# Mutations in a minibinder against a Clostridiales N-acetyltransferase

The target was an N-acetyltransferase from a Clostridiales bacterium.

Target sequence: MEYIIRPMEKSDWGEIVEIYSQGIQSNNATFNTSCPSYEEWDNSHIKECRFVAEYDSEVLGWAALSLVSARECFKGVAEDSIYIDLNHWGEGVGEKLLNALLEESEKCGFWTVQAQIIQNNSVSIRLHEKCGFRMVGYRERIAKDRFGMWRNIVIMEHRIKSDIEGGCDCDMVKAMKKEQEMA

Starting binder sequence: RLSKEKKILLIQVKSFLNNGDPENQRNGAKKFGMSPKDFKKLLEKLMKILKEELKDEDEDFLKDVFGDN

Structure prediction before any mutation:
Amino acid sequence: MEYIIRPMEKSDWGEIVEIYSQGIQSNNATFNTSCPSYEEWDNSHIKECRFVAEYDSEVLGWAALSLVSARECFKGVAEDSIYIDLNHWGEGVGEKLLNALLEESEKCGFWTVQAQIIQNNSVSIRLHEKCGFRMVGYRERIAKDRFGMWRNIVIMEHRIKSDIEGGCDCDMVKAMKKEQEMA
Amino acid sequence: RLSKEKKILLIQVKSFLNNGDPENQRNGAKKFGMSPKDFKKLLEKLMKILKEELKDEDEDFLKDVFGDN
């Protein structure tokens, strides 16, 4: 199937909601129980780095970034969201979307893209591993879902080596870098 | 057309079965008004049915959900 990756447009929102609703209903992709309005979603996501996969005027999936923290030292850290229409799983769409997101995030000055994935969502975990994310840890019983079940979250990160100058220069990081140079 | 609903249900059922927390079987079953044992049996039966119904036309989806082995 020949599809393209392109910037997201406001006119995509109807199809984005449809795909997002699949993830919500699965109880495996997000703790959200309903889709936000376009305005709410737009205000909580970074304006740059918004992509859709499109084939023959159909949106197959979407990906976007949100900020991890308002603190200045984390300004180059973003969190990704990626959702693929269930009828287009297994076609490489997620990998191409996530790689395009990562490439553009580097151009926008981000040095780390983080994913927080419900541990049961093995599909998302494998996708992020394919795209060069590394497992950095997990959080046990961090949330209860809408059915009262405890859920664990896996934290994965992708570091963009070319943006080392944008990294945090706090004392801990300086000490850690000094230790690595002496090893 | 029914394929999307079946795929959503399969992912949801898998999440209920493979949550790993011993308290969750009880909590999930309580939400549906069932004993934990009966809830687990229902989920296992649904998973078997859904896998069979999706295996011929949605093999790529199943490979993604359960891994490519």
């Amino acid at each position: 199937m020949e599809y393209i990756i392109r910037p997201m447009e406001k006119s995509d929102w109807g199809e984005i909601v449809e795909i997002y609703s699949q993830g919500i209903q699965s109880n495996n992709a997000t703790f959200n129980t309903s889709c936000p309005s376009y305005e709410e979603w737009d205000n909580s996501h970074i304006k740059e780095c918004r992509f859709v996969a499109e084939y023959d005027s159909e949106v197959l999936g979407w990906a976007a970034l949100s900020l991890v923290s308002a603190r200045e030292c984390f300004k180059g850290v973003a969190e990704d969201s990626i959702y693929i229409d269930l009828n287009h799983w297994g076609e490489g769409v997620g990998e191409k979307l996530l790689n395009a997101l990562l490439e553009e995030s580097e151009k926008c000055g981000f040095w780390t893209v983080q994913a927080q994935i419900i541990q049961n969502n093995s599909v998302s975990i494998r996708l992020h591993e394919k795209c060069g994310f590394r497992m950095v840890g997990y959080r046990e019983r961090i949330a209860k879902d809408r059915f009262g079940m405890w859920r664990n979250i896996v934290i994965m990160e992708h570091r963009i080596k070319s943006d080392i100058e944008g990294g945090c220069d706090c004392d801990m990081v300086k000490a850690m870098k000094k230790e690595q140079e002496m090893a | 057309r029914l394929s999307k609903e079946k795929k959503i249900l399969l992912i949801q059922v898998k999440s209920f079965l493979n949550n790993g927390d011993p308290e969750n079987q009880r909590n999930g079953a309580k939400k549906f008004g069932m004993s934990p044992k009966d809830f687990k049996k229902l989920l296992e039966k649904l998973m078997k049915i859904l896998k069979e119904e999706l295996k011929d036309e949605d093999e790529d989806f199943l490979k993604d959900v359960f891994g490519d082995n």

All structures and mutational effects were computed, and none was measured experimentally.

## K7Q, K14Q, F16V and D64N

With K7Q, K14Q, F16V and D64N, the binder was predicted to hold the target less firmly, so the starting design was retained. K7Q removed hydrogen bonds to target N87 and the L86 backbone, F16V lost packing against target F147, and D64N lost a hydrogen bond to the target's G90 backbone. Any of these losses could have contributed.

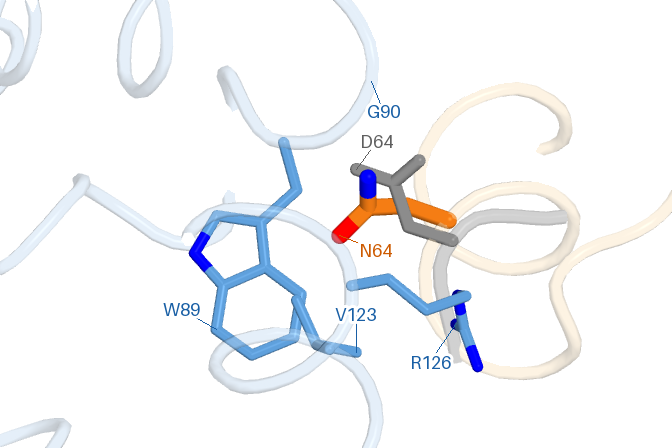
D64N near target W89, G90 and R126, with the old side chain gray, the new one orange and target residues blue. Only one of the repeated predictions is pictured each time, with dashes for its possible hydrogen bonds; a bond that most other predictions lack is treated as absent in the text.

## N24K and F61M

N24K and F61M greatly destabilized the modelled complex. Binder N24 had hydrogen-bonded to the backbone of target W150, and binder F61 had rested against target W89. The variant could not be placed reliably, leaving its contacts unknown.

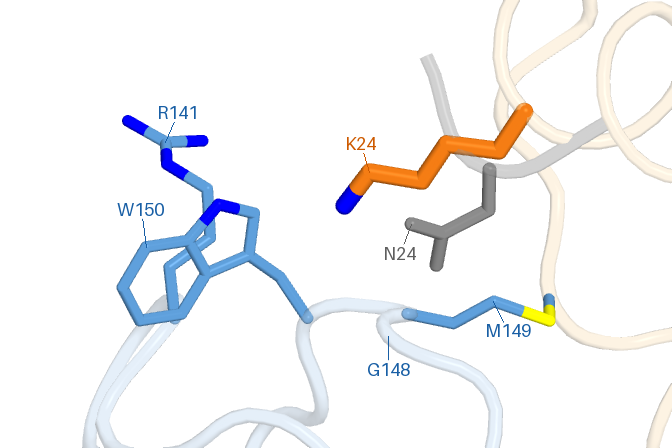
N24K near target M149 and W150.

## K4R and N19G

With K4R and N19G, the predicted association seemed to hold, and neither mutation was adopted. Arginine preserved the lysine's positive charge, its salt bridge to target D85 and its packing against target N87. N19G removed only marginal contacts.

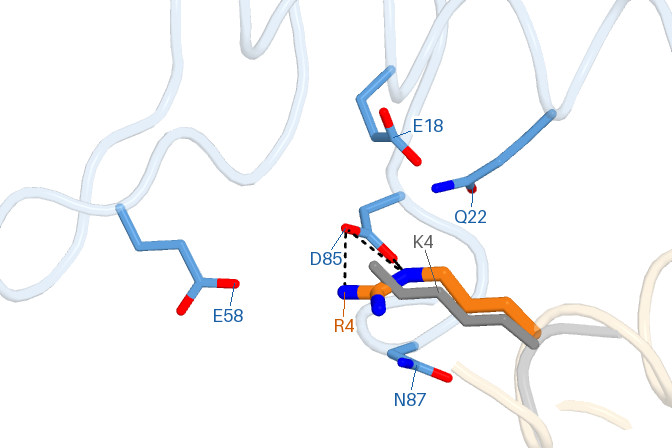
K4R near target D85 and N87.

## S15F and D60G

With S15F and D60G, predicted binding went up, making this the best design so far. In helix 1, binder S15 had hydrogen-bonded to target R151, whereas phenylalanine packed against target N120, M149 and R151, plausibly burying more surface. In helix 4, D60G loosened contact with target G90, while binder F61 gained contact with target L86. Neither mutation was tested alone.

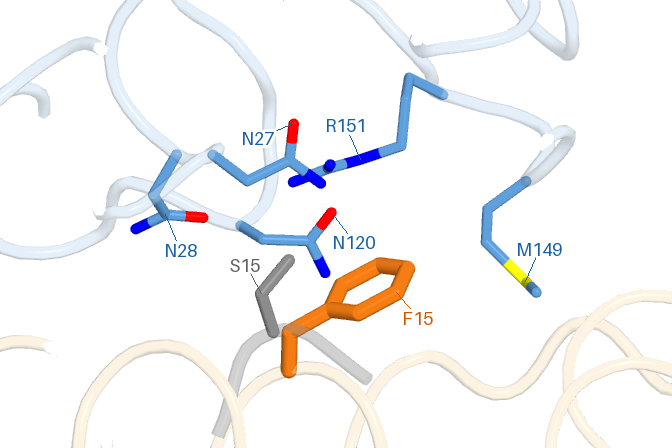
S15F near target N120, M149 and R151.

## E23K and N24S

After E23K and N24S, the binder showed a large loss in predicted affinity relative to the best design so far. In helix 2, E23K abolished a salt bridge to target R141 and a hydrogen bond to target W150, and its positive charge may have repelled the arginine. N24S lost the hydrogen bond to that tryptophan's backbone, and binder positions 21, 23 and 24 all stopped packing against it.

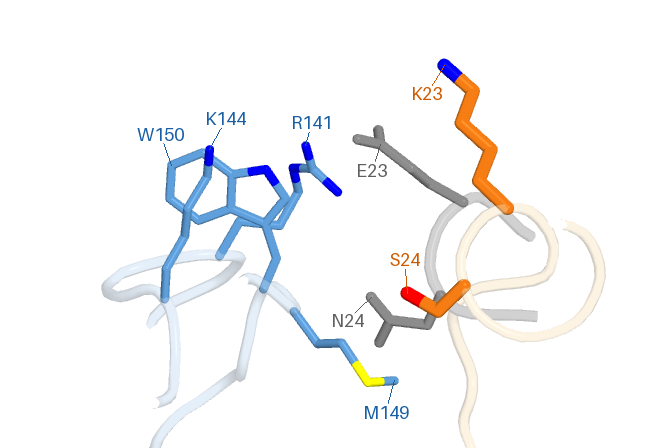
E23K and N24S near target R141, M149 and W150.

## F16M, N27H, D64S and V65L

With F16M, N27H, D64S and V65L, the binder was predicted to hold the target more firmly, and all four were carried forward. Binder N27 had only grazed target M149, but histidine hydrogen-bonded to the target's F147 backbone and packed against its G148 and M149. F16M and D64S preserved existing contacts, while V65L lost a backbone hydrogen bond to target R126. The histidine offered the likeliest explanation, although its effect was not isolated.

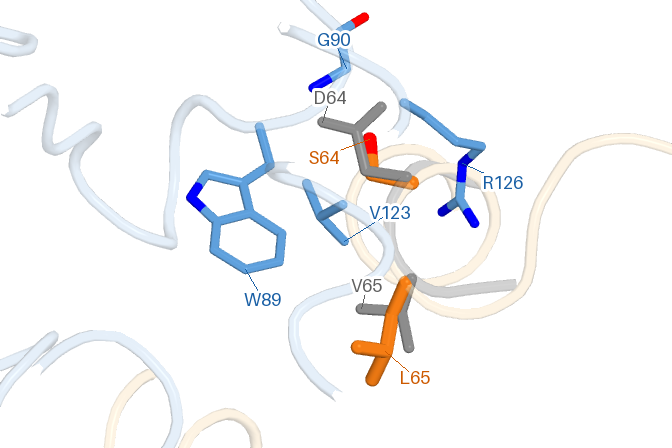
D64S and V65L near target W89, G90 and R126.

## I8M, K14S, M16I and F61V

I8M, K14S, M16I and F61V strongly destabilized the modelled complex, and no dependable binding orientation emerged. Previously, binder I8 had contacted target Q25 and L86, binder M16 target M149, and binder F61 target W89. Reshaping these hydrophobic side chains together may have spoiled the fit.

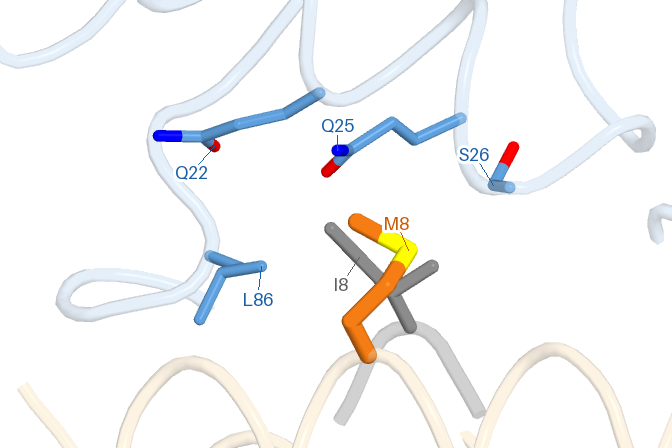
I8M near target Q25 and L86.

## G28Y and F66R

With G28Y and F66R, the predicted association seemed to deteriorate sharply. The tyrosine added packing against target M149, and binder position 66 remained in marginal contact with target R126, so the contacts did not explain the result. Repulsion between the two arginines or a disturbed binder fold remained possible.

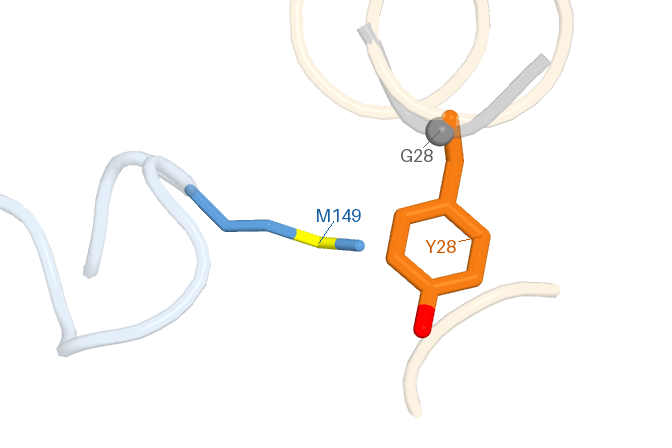
G28Y beside target M149.

## L2T and G28M

With L2T and G28M, predicted binding stayed about the same, and the variant was set aside. Binder position 2 made no lasting contact in either form. Binder M28 gained packing against target M149 as binder M16 lost it, suggesting an even exchange.

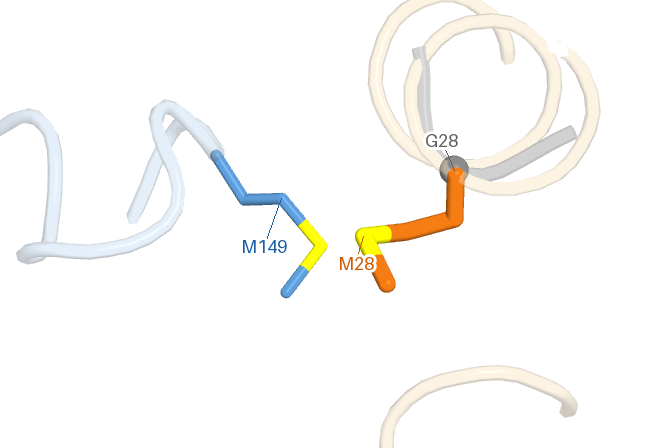
G28M beside target M149.

## R1H, H27Q, D58Y and F66H

After R1H, H27Q, D58Y and F66H, the binder showed a large loss in computed affinity. H27Q gave up the hydrogen bond to target F147 and close packing against target G148 and M149. Binder E23 also lost its salt bridge and hydrogen bond. The other mutated positions had little or no contact, which pointed tentatively to a loosened helix 2.

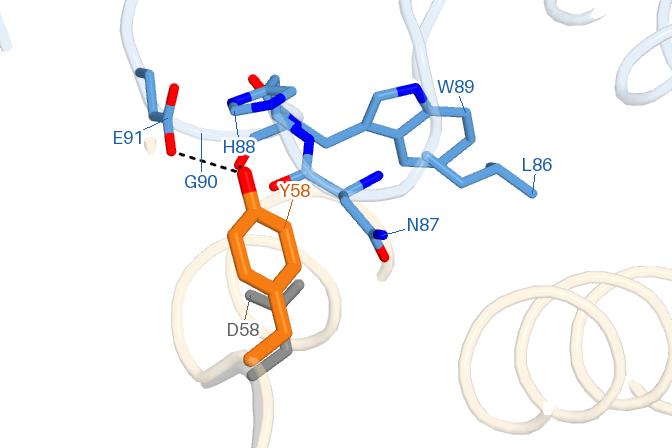
D58Y near target N87, W89, G90 and E91.

## E23K, F61Y, L65E and F66L

With E23K, F61Y, L65E and F66L, the binder was predicted to hold the target far less firmly. Its placement was too uncertain to assign contacts. E23K again reversed the charge facing target R141, and F61Y and L65E added polarity near target W89, where hydrophobic packing may have suffered.

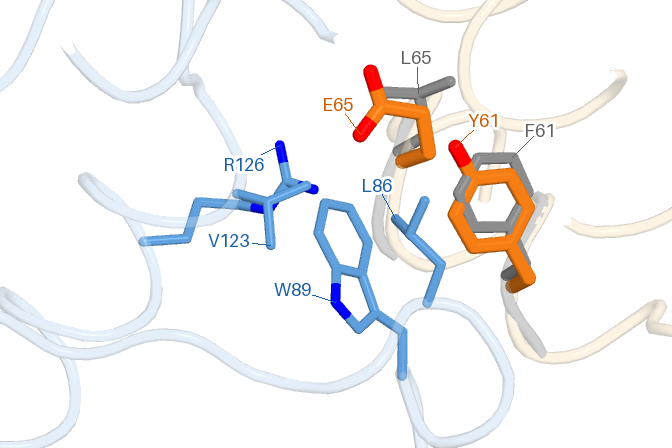
L65E and F61Y near target L86, W89 and R126.

## E23P, G60D, F61L and L65Y

E23P, G60D, F61L and L65Y severely destabilized the predicted complex, leaving no trustworthy arrangement to inspect. Proline could not replace the glutamate's salt bridge to target R141 and may have distorted helix 2. The other mutations all altered the surface facing target W89.

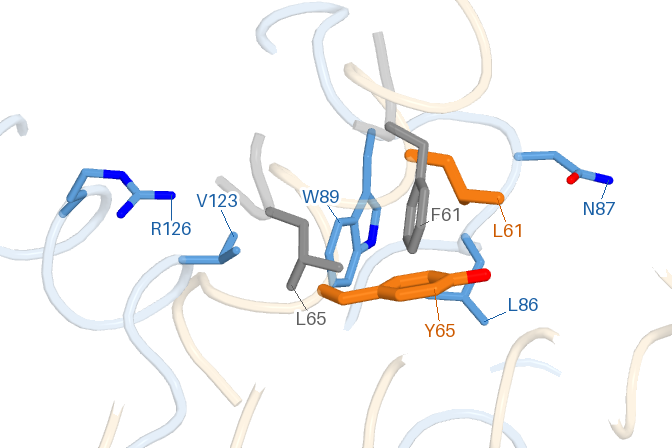
L65Y and F61L, overlaid on the earlier design's pose, near target W89, V123 and R126.

## L46M and D58A

With L46M and D58A, the modelled association seemed to hold, and the best design so far was retained. Binder position 46, in helix 3, had no persistent target contact, and the loop residue D58 had only brushed target L86 and N87, consistent with tolerance at both sites.

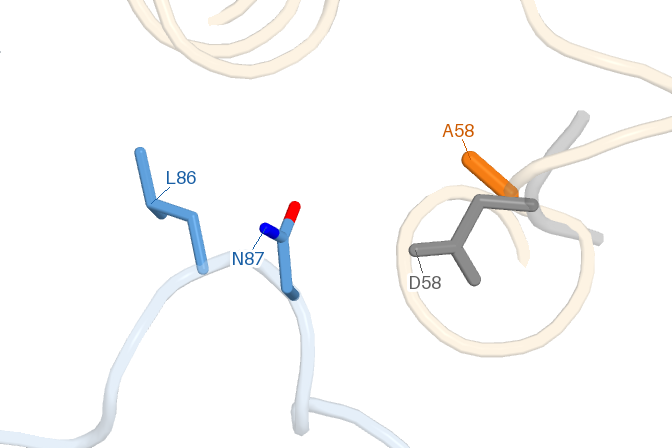
D58A near target L86 and N87.

## S3A, F15L, N19T and D21S

With S3A, F15L, N19T and D21S, predicted binding went down. Leucine kept the phenylalanine's packing partners and added target N27. However, D21S removed a salt bridge to target R141 and packing against target W150, while binder H27 lost packing against target M149. The missing carboxylate was a plausible cause.

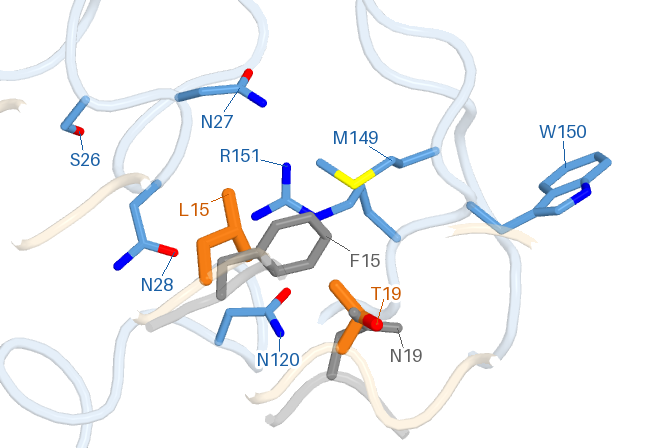
F15L and N19T near target N120, M149 and R151.

## I8N and F15Y

After I8N and F15Y, the binder showed a steep loss in predicted affinity. Asparagine formed a hydrogen bond to target Q25, and tyrosine bonded to target N27 and D145, but they lost packing against target L86 and M149, respectively. Binder K7 and E23 also lost hydrogen bonds. The new polar contacts apparently failed to compensate.

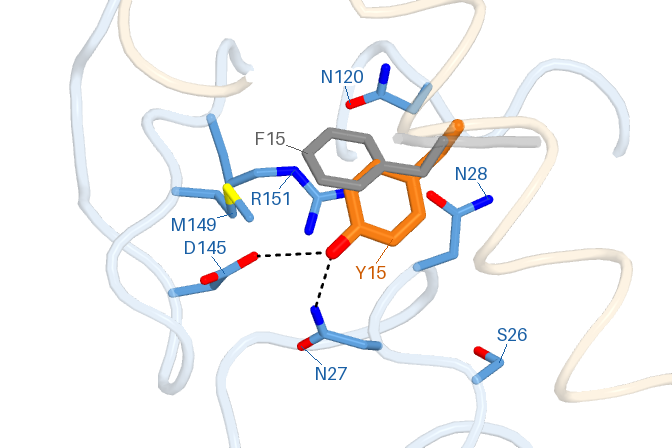
F15Y near target N27, D145, M149 and R151.

## R1Q and N24M

With R1Q and N24M, the binder was expected to hold the target much less firmly. Binder position 1 made no stable contact, implicating N24M. Methionine could not form the amide's hydrogen bond to the target's W150 backbone and no longer packed against that residue. Binder F15, M16 and D21 lost packing as well.

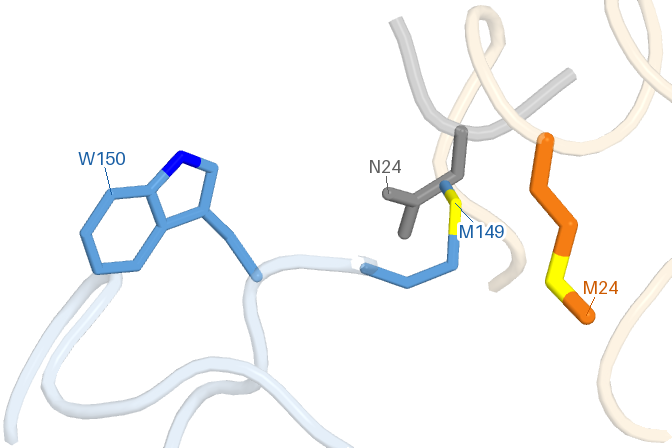
N24M near target M149 and W150.

## The final design and what the predictions favored

The best design overall carried S15F, F16M, N27H, D60G, D64S and V65L. It was predicted to bind far better than the starting design, with a confidently modelled interface.

Final binder sequence: RLSKEKKILLIQVKFMLNNGDPENQRHGAKKFGMSPKDFKKLLEKLMKILKEELKDEDEGFLKSLFGDN

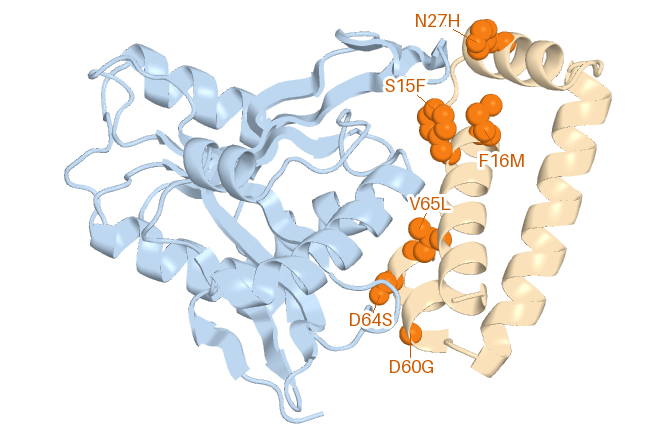
The final complex, with the target pale blue, the binder pale orange and side chains that differ from the start as orange spheres.

The predictions favored acidic residues at binder positions 21 and 23 against target R141, with asparagine at 24 and histidine at 27 bonding to the target backbone at W150 and F147. In helix 1, they favored phenylalanine at 15 against target N120, M149 and R151. The best design also kept a positive charge at 4 for target D85, and lysine at 7 and isoleucine at 8 against target L86. In helix 4, binder F61 and S64 packed against target W89.

The predictions argued against removing the acids, replacing binder N24 or F61, or trading hydrophobic packing at binder positions 8 and 15 for hydrogen bonds. Because every variant combined mutations, these preferences for individual positions remained inferences.